# A helical minibinder against a DUF2190 protein

The target is a bacterial protein of the DUF2190 family, or possibly one domain of it. Its binding site combines β-strands and loops, with aromatic side chains lying among small, polar and acidic ones. The binder has 63 residues and meets this surface mainly with two helices.

Target sequence: MQYASFTTGTVVTNAAGTAEVGVVIPYRARIVEVRIVDFDGIAADNTDYVDSDVTGTTGYDSRAANQGALTADTSISLTVDPANAIVAAGGNLKFVVAKGGSGKATEAAVTWFVQPIN

Starting binder: SMTKKEKREGLKDLLKDLEGAVEYLRGIVKSKDYDPKQKKQAKQIIENNKKVIKKIKEVLKSN

Predicted structure:
Amino acid sequence: MQYASFTTGTVVTNAAGTAEVGVVIPYRARIVEVRIVDFDGIAADNTDYVDSDVTGTTGYDSRAANQGALTADTSISLTVDPANAIVAAGGNLKFVVAKGGSGKATEAAVTWFVQPIN
Amino acid sequence: SMTKKEKREGLKDLLKDLEGAVEYLRGIVKSKDYDPKQKKQAKQIIENNKKVIKKIKEVLKSN
């Protein structure tokens, strides 16, 4: 019987500036997919922006020169970084939001889809 | 740019996945194969998923 991927943890932030939320995974796993949904939307902006680190991914950066806007209420995939896709049991899955300029206040959820490993 | 239908389907897919994860994690909480620390971690994930499930349902209801 083949184990299917499942979602472990979600993160919500509504703060401008730096914020960090995370969950601890109860078993060793491979990150297969990571999705972000921003419920407010984030406009592309090279001056007032969000720059986020997301465990196992290349993150998200709202600068127009980088990834640009997130449309409200839209689930998109982040790019998984295969070199960092294995998470040990007891490891952290973190969503760290930083800002440039005045930043952006937003509400977002990040979802990790993982496959357990023995 | 995504259509309204495509956005809704994406949220519905995420909702199903989060609900499935809650059921899987409830299995961990009940299982003798996991220690209390792992069960506490699973419970926290269940709580986090439920908050996002609620938010997604509110968004889908409003649209």
């Amino acid at each position: 019987m083949q184990y299917a991927s499942f979602t472990t943890g979600t993160v919500v932030t509504n703060a401008a500036g730096t914020a960090e939320v995370g969950v601890v995974i109860p078993y060793r796993a491979r990150i297969v997919e990571v999705r972000i949904v921003d419920f407010d939307g984030i406009a592309a902006d090279n001056t007032d922006y969000v720059d986020s680190d997301v465990t196992g991914t290349t993150g998200y950066d709202s600068r127009a020169a980088n990834q640009g806007a997130l449309t409200a209420d839209t689930s998109i995939s982040l790019t998984v970084d295969p070199a960092n896709a294995i998470v040990a049991a007891g490891g952290n899955l973190k969503f760290v939001v930083a800002k440039g300029g005045s930043g952006k206040a937003t509400e977002a959820a990040v979802t990790w889809f993982v496959q357990p490993i023995n | 740019s995504m259509t309204k239908k495509e956005k809704r389907e994406g949220l519905k897919d995420l909702l199903k996945d989060l609900e499935g994860a809650v059921e899987y994690l409830r299995g961990i909480v009940k299982s003798k194969d996991y220690d209390p620390k792992q069960k506490k971690q699973a419970k926290q994930i269940i709580e986090n998923n439920k908050k996002v499930i609620k938010k997604i349902k509110e968004v889908l209801k409003s649209n």

All structures here are computer models, and the binding effects are predicted from them rather than measured. Each variant is built on and compared with the baseline, the best design so far.

## Contacts along both helices

The first variant changes binder Leu11 to Arg and Asn48 to Gly. Leu11, in helix 1, rests against target Asp73, while Asn48, in helix 2, grazes target Gly9 and Val23. The predicted interface is far less stable, and the model cannot place the binder reliably. Arginine may fit poorly despite the nearby acid, or glycine may loosen the helix; the effects cannot be separated.

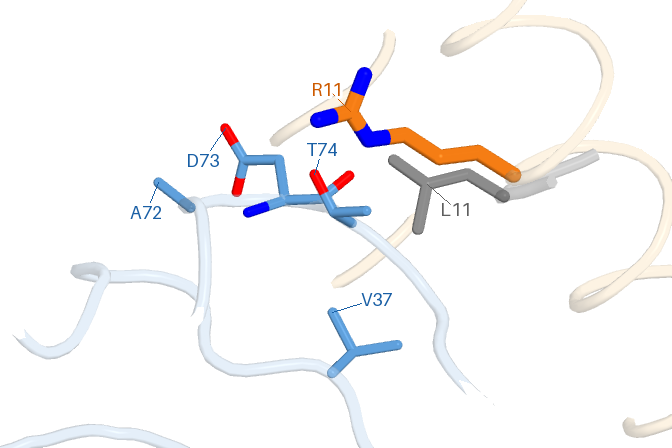
Leu11 to Arg, laid onto the baseline pose near target Asp73 and Thr74, with the old side chain gray, the new one orange and target residues blue. Dashes in these pictures mark polar contacts in a single prediction; the text follows the consensus of the predictions, so the two can differ.

Next comes Gln38 to Met in helix 2. The glutamine lies against target Pro26 and hydrogen-bonds to its backbone. With methionine, the binder is expected to fall far short of the baseline. Packing on Pro26 survives and binder Val52 picks up target Gly9, but the hydrogen bond is gone, which probably explains the loss.

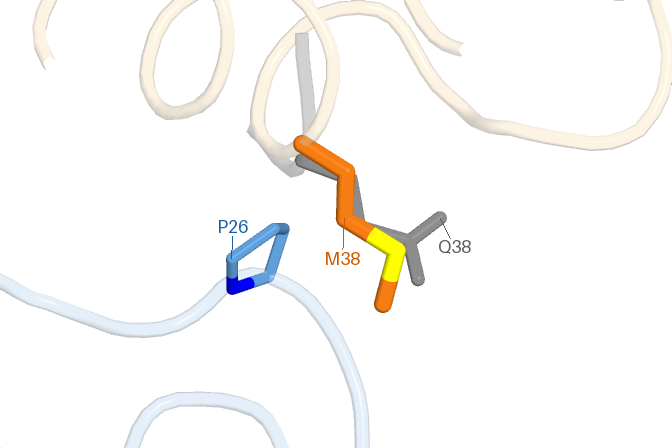
Gln38 to Met beside target Pro26.

Leu25 to Asp is paired with Lys55 to Glu. Leu25, in helix 1, sits on target Phe6; Lys55, in helix 2, lies along target Phe39 and forms a salt bridge with Glu107. This variant performs far worse in the prediction. Asp25 only brushes target Ser5 and Tyr27, Glu55 keeps Phe39 but brings negative charge near Glu107, and binder Leu18 leaves target Thr7. Lost hydrophobic contact and charge repulsion could both contribute.

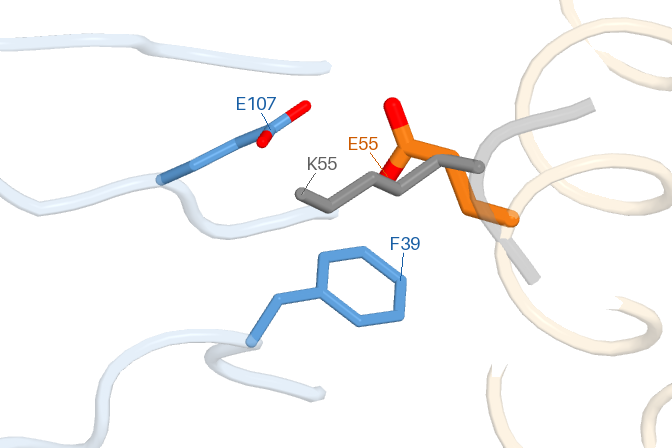
Lys55 to Glu with target Phe39 and Glu107.

Leu25 to Ala, on its own, shortens the side chain that meets target Phe6. The modelled interface is much less stable. Alanine makes no lasting target contact, although binder Leu18 gains target Thr111. Since alanine suits helices well, the likely cost is the missing hydrophobic bulk.

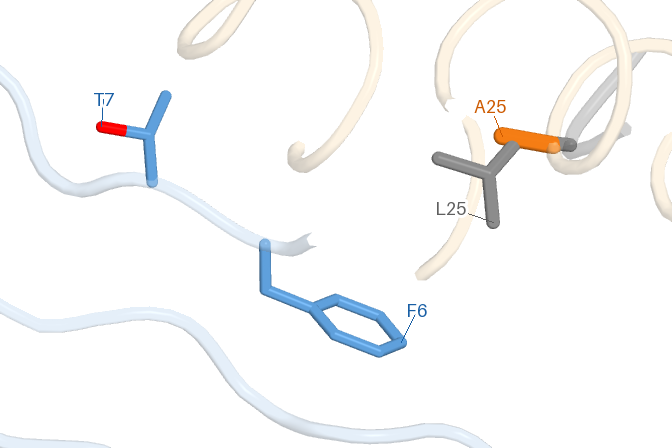
Leu25 to Ala near target Phe6 and Thr7.

Lys55 to Arg alters the partner of target Phe39 and Glu107. The binder is predicted to track the baseline closely, and the mutation is not kept. Arginine preserves the Phe39 contact and the salt bridge, and also packs against Glu107. Either long, positive side chain apparently serves.

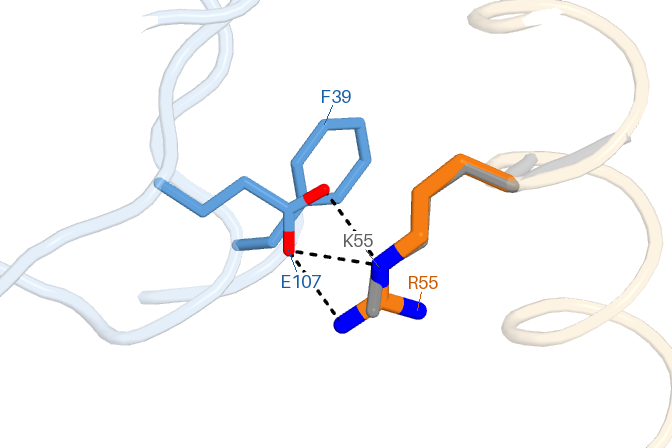
Lys55 to Arg with target Phe39 and Glu107.

## The aromatic contacts and their neighbors

In helix 1, Leu14 to Gly comes with Tyr24 to Val. Leu14 covers target Thr111 and Phe113, and Tyr24 leans on target Tyr27. Computed performance is far below the baseline. Gly14 holds no contact and Val24 merely skims target Ser5; binder Leu18 loses target Thr7, while binder Asn63 gains a hydrogen bond to target Asp73. Stripping packing from these aromatic residues is a plausible cause, though neither mutation is isolated.

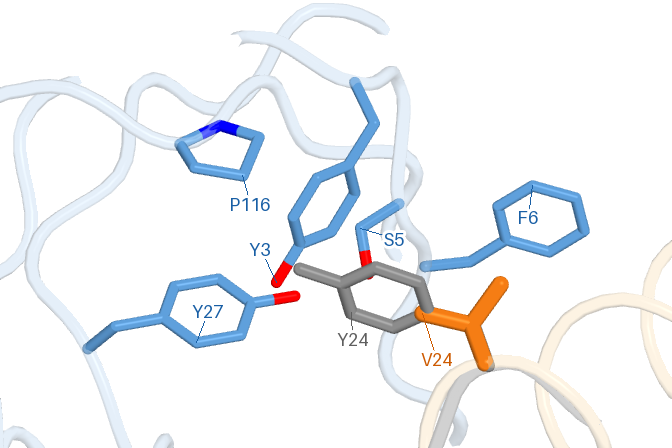
Tyr24 to Val near target Ser5, Phe6, Tyr27 and Pro116.

Another variant combines Ile28 to Gln with Lys55 to Glu. Ile28, in helix 1, touches target Tyr27, and Lys55 has its Phe39 contact and Glu107 salt bridge. Predicted stability drops sharply. Gln28 keeps Tyr27 and adds a hydrogen bond to it, but Glu55 again faces Glu107, and binder Leu18 loses target Thr7. Repulsion is a suspect common to both Glu55 variants, although that mutation is never tested alone.

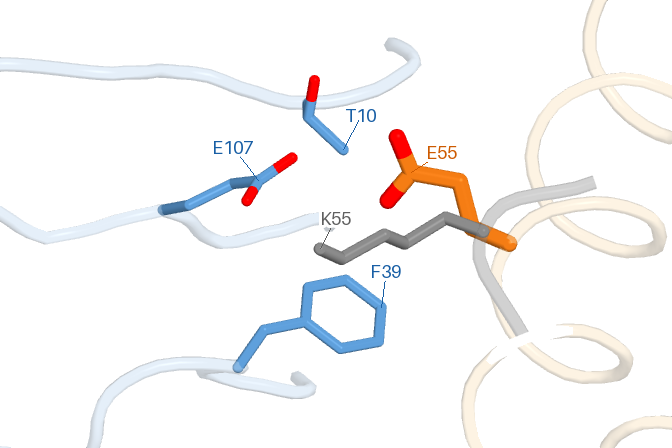
Lys55 to Glu among target Thr10, Phe39 and Glu107.

Ile45 to Tyr enlarges a helix 2 residue that lightly touches target Thr7, Val23, Val24 and Pro26. This binder is expected to underperform the baseline badly. Tyrosine packs on Val23 and hydrogen-bonds to the Val24 backbone, but the pose shifts. Binder Val52 gains target Gly9, while binder Ile28 loses Tyr27 and Gln38 loses Pro26 entirely. The ring seems to fit only by displacing established contacts.

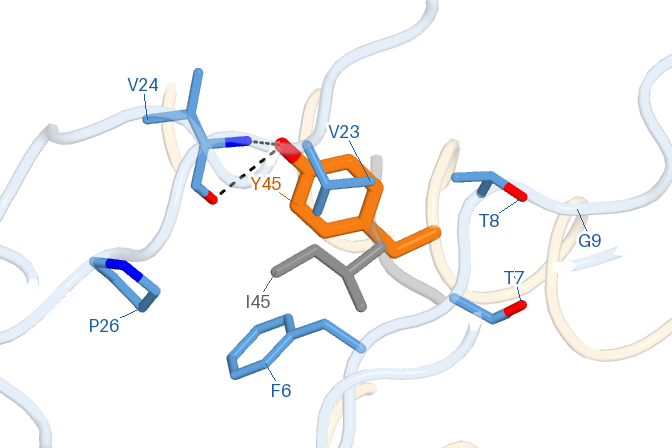
Ile45 to Tyr near target Thr7, Val23, Val24 and Pro26.

## The middle of helix 1

Leu18 to Ile reshapes the side chain resting on target Thr7. The variant is predicted to perform worse than the baseline. Isoleucine only grazes target Thr7 and Thr111, though binder Val52 gains target Gly9. Branching closer to the backbone probably spoils the fit.

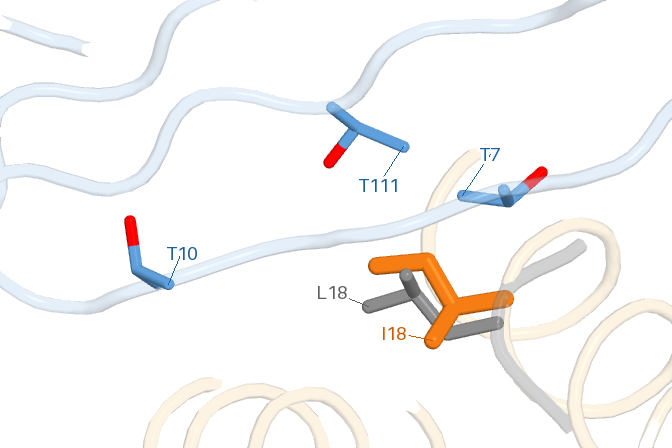
Leu18 to Ile among target Thr7, Thr10 and Thr111.

Leu18 to Pro replaces that same partner of target Thr7. The interface is modelled as far less stable, and no dependable binding pose emerges. Proline lacks the backbone NH needed for helical hydrogen bonding, so it may distort helix 1 as well as remove the leucine's packing.

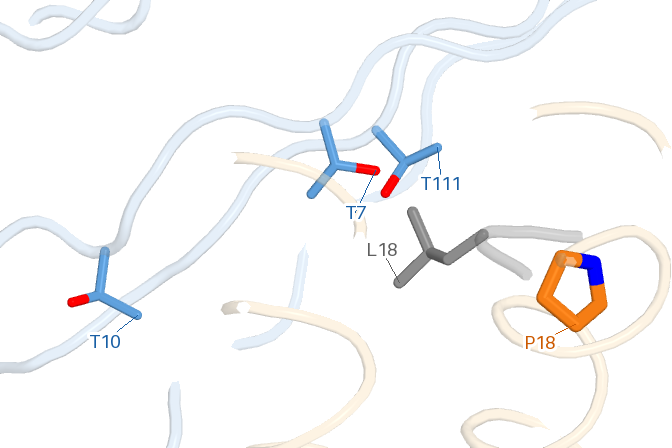
Leu18 to Pro near target Thr7, Thr10 and Thr111.

Leu11 to Asp is tried with Ala21 to Phe. Leu11 contacts target Asp73, whereas Ala21 has no consistent target partner. The binder is expected to trail the baseline by a wide margin, and its placement is again uncertain. Aspartate could repel Asp73 and phenylalanine could crowd the interface, but without a reliable pose both are conjecture.

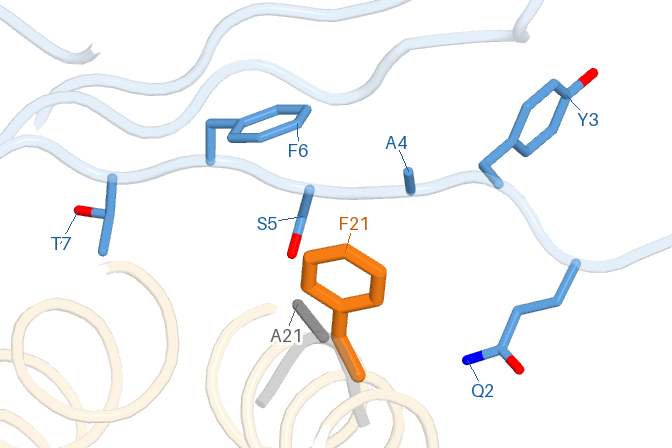
Ala21 to Phe beside target Ala4, Ser5, Phe6 and Thr7.

## The loops around the site

Gln38 to Ile changes the residue that packs on target Pro26 and bonds to its backbone. Predicted performance is far worse. Like methionine, isoleucine keeps the packing without the hydrogen bond, suggesting that nonpolar contact is not enough here.

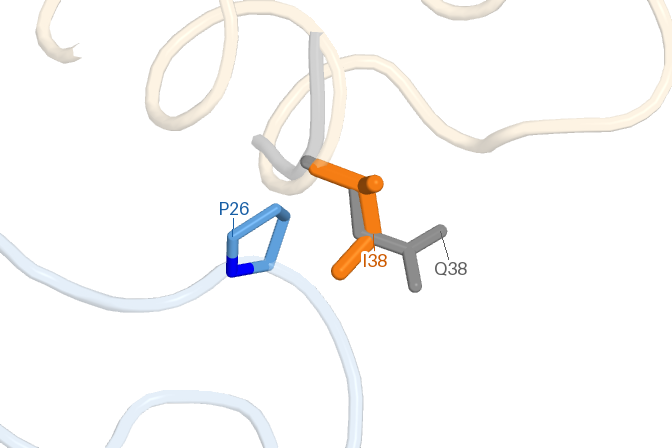
Gln38 to Ile beside target Pro26.

Lys7 to Arg falls early in helix 1, where lysine touches target Thr74. The predicted interface is more stable, and this variant becomes the baseline. Arginine retains Thr74 and also reaches target Thr71. Its longer side chain and broad guanidinium group probably cover more of this loop at the same charge.

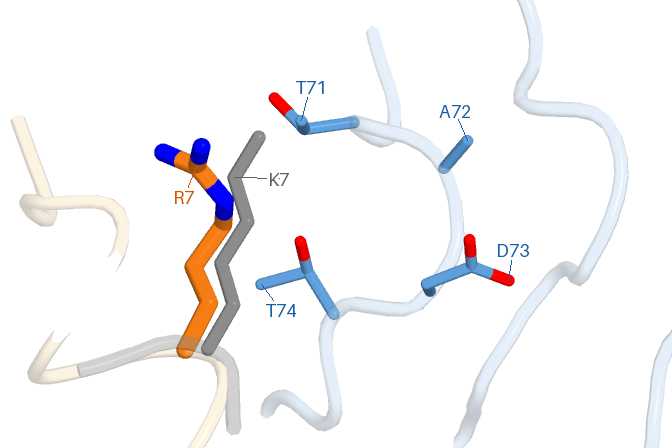
Lys7 to Arg against the target loop from Thr71 to Thr74.

With Arg7 in place, Asp35 to Ser in the binder's connecting loop is paired with Lys51 to Ser in helix 2. Neither original residue holds a target contact. The binder is expected to match the baseline, and neither mutation is carried forward. Ser35 makes no lasting contact, Ser51 brushes target Gly9 and Thr10, and binder Asn49 gains packing on target Thr7. These peripheral changes seem to have little net effect.

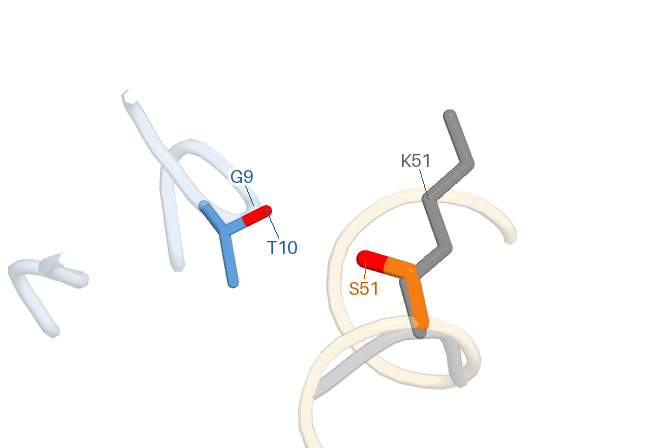
Lys51 to Ser near target Gly9 and Thr10.

Glu47 to Lys and Asn49 to His come together in helix 2. Glu47 has no stable target partner, while Asn49 hydrogen-bonds to the backbone of target Ser5 and Thr7. The variant performs better in the prediction and becomes the baseline. His49 hydrogen-bonds to Ser5 and packs on target Phe6 and Thr7, whereas Lys47 stays out of steady contact. Binder Tyr24 gains target Pro116, although Leu14 loses target Thr111 and Val52 loses Thr7. A ring that both packs and bonds is an attractive explanation, but the charge reversal at position 47 may also contribute.

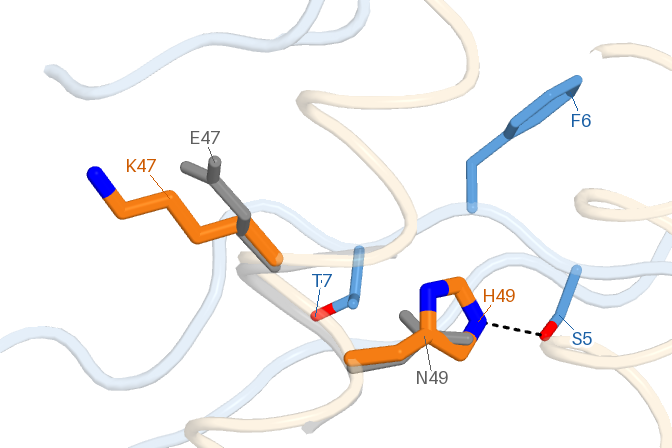
Asn49 to His and Glu47 to Lys, with target Ser5, Phe6 and Thr7.

On this baseline, Gln38 to Val shortens the side chain that packs and bonds at target Pro26. The modelled interface is far less stable. Valine holds no target contact, binder Ala21 loses target Ser5, and binder Tyr24 loses target Ala4 and Tyr27. Gln38 may therefore help seat the neighboring helix too.

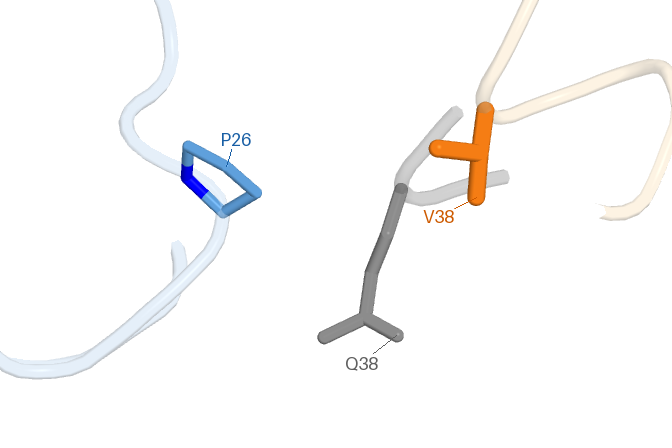
Gln38 to Val beside target Pro26.

## The resulting interface

The best design carries Lys7 to Arg, Glu47 to Lys and Asn49 to His. It is predicted to bind better than the starting design, with a confidently modelled interface.

Final binder: SMTKKERREGLKDLLKDLEGAVEYLRGIVKSKDYDPKQKKQAKQIIKNHKKVIKKIKEVLKSN

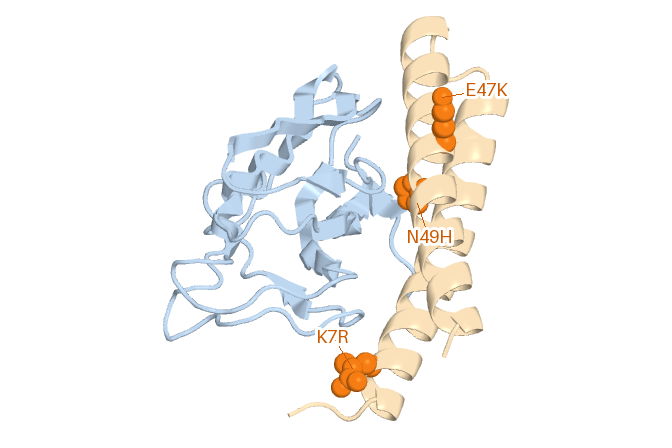
The final complex, with the target pale blue, the binder pale orange and the side chains that differ from the start as orange spheres.

## What this target wants

The predictions favor glutamine at binder position 38, bonding to the backbone of target Pro26, and a long positive side chain at 55, spanning target Phe39 and Glu107. They favor arginine at 7 against target Thr71 and Thr74, and histidine at 49, tested only with Lys47, against target Ser5 to Thr7.

Leucine is preferred at binder positions 18 and 25, although Leu25 is no longer a clear contact in the final model. On less direct evidence, the models support keeping binder Leu11 on target Asp73, Leu14 on target Phe113, and Tyr24 and Ile28 on target Tyr27.

They argue against nonpolar replacements at 38, a bulky ring at 45, shrinking Leu25, proline within helix 1 and, more tentatively, acidic side chains facing target Asp73 or Glu107.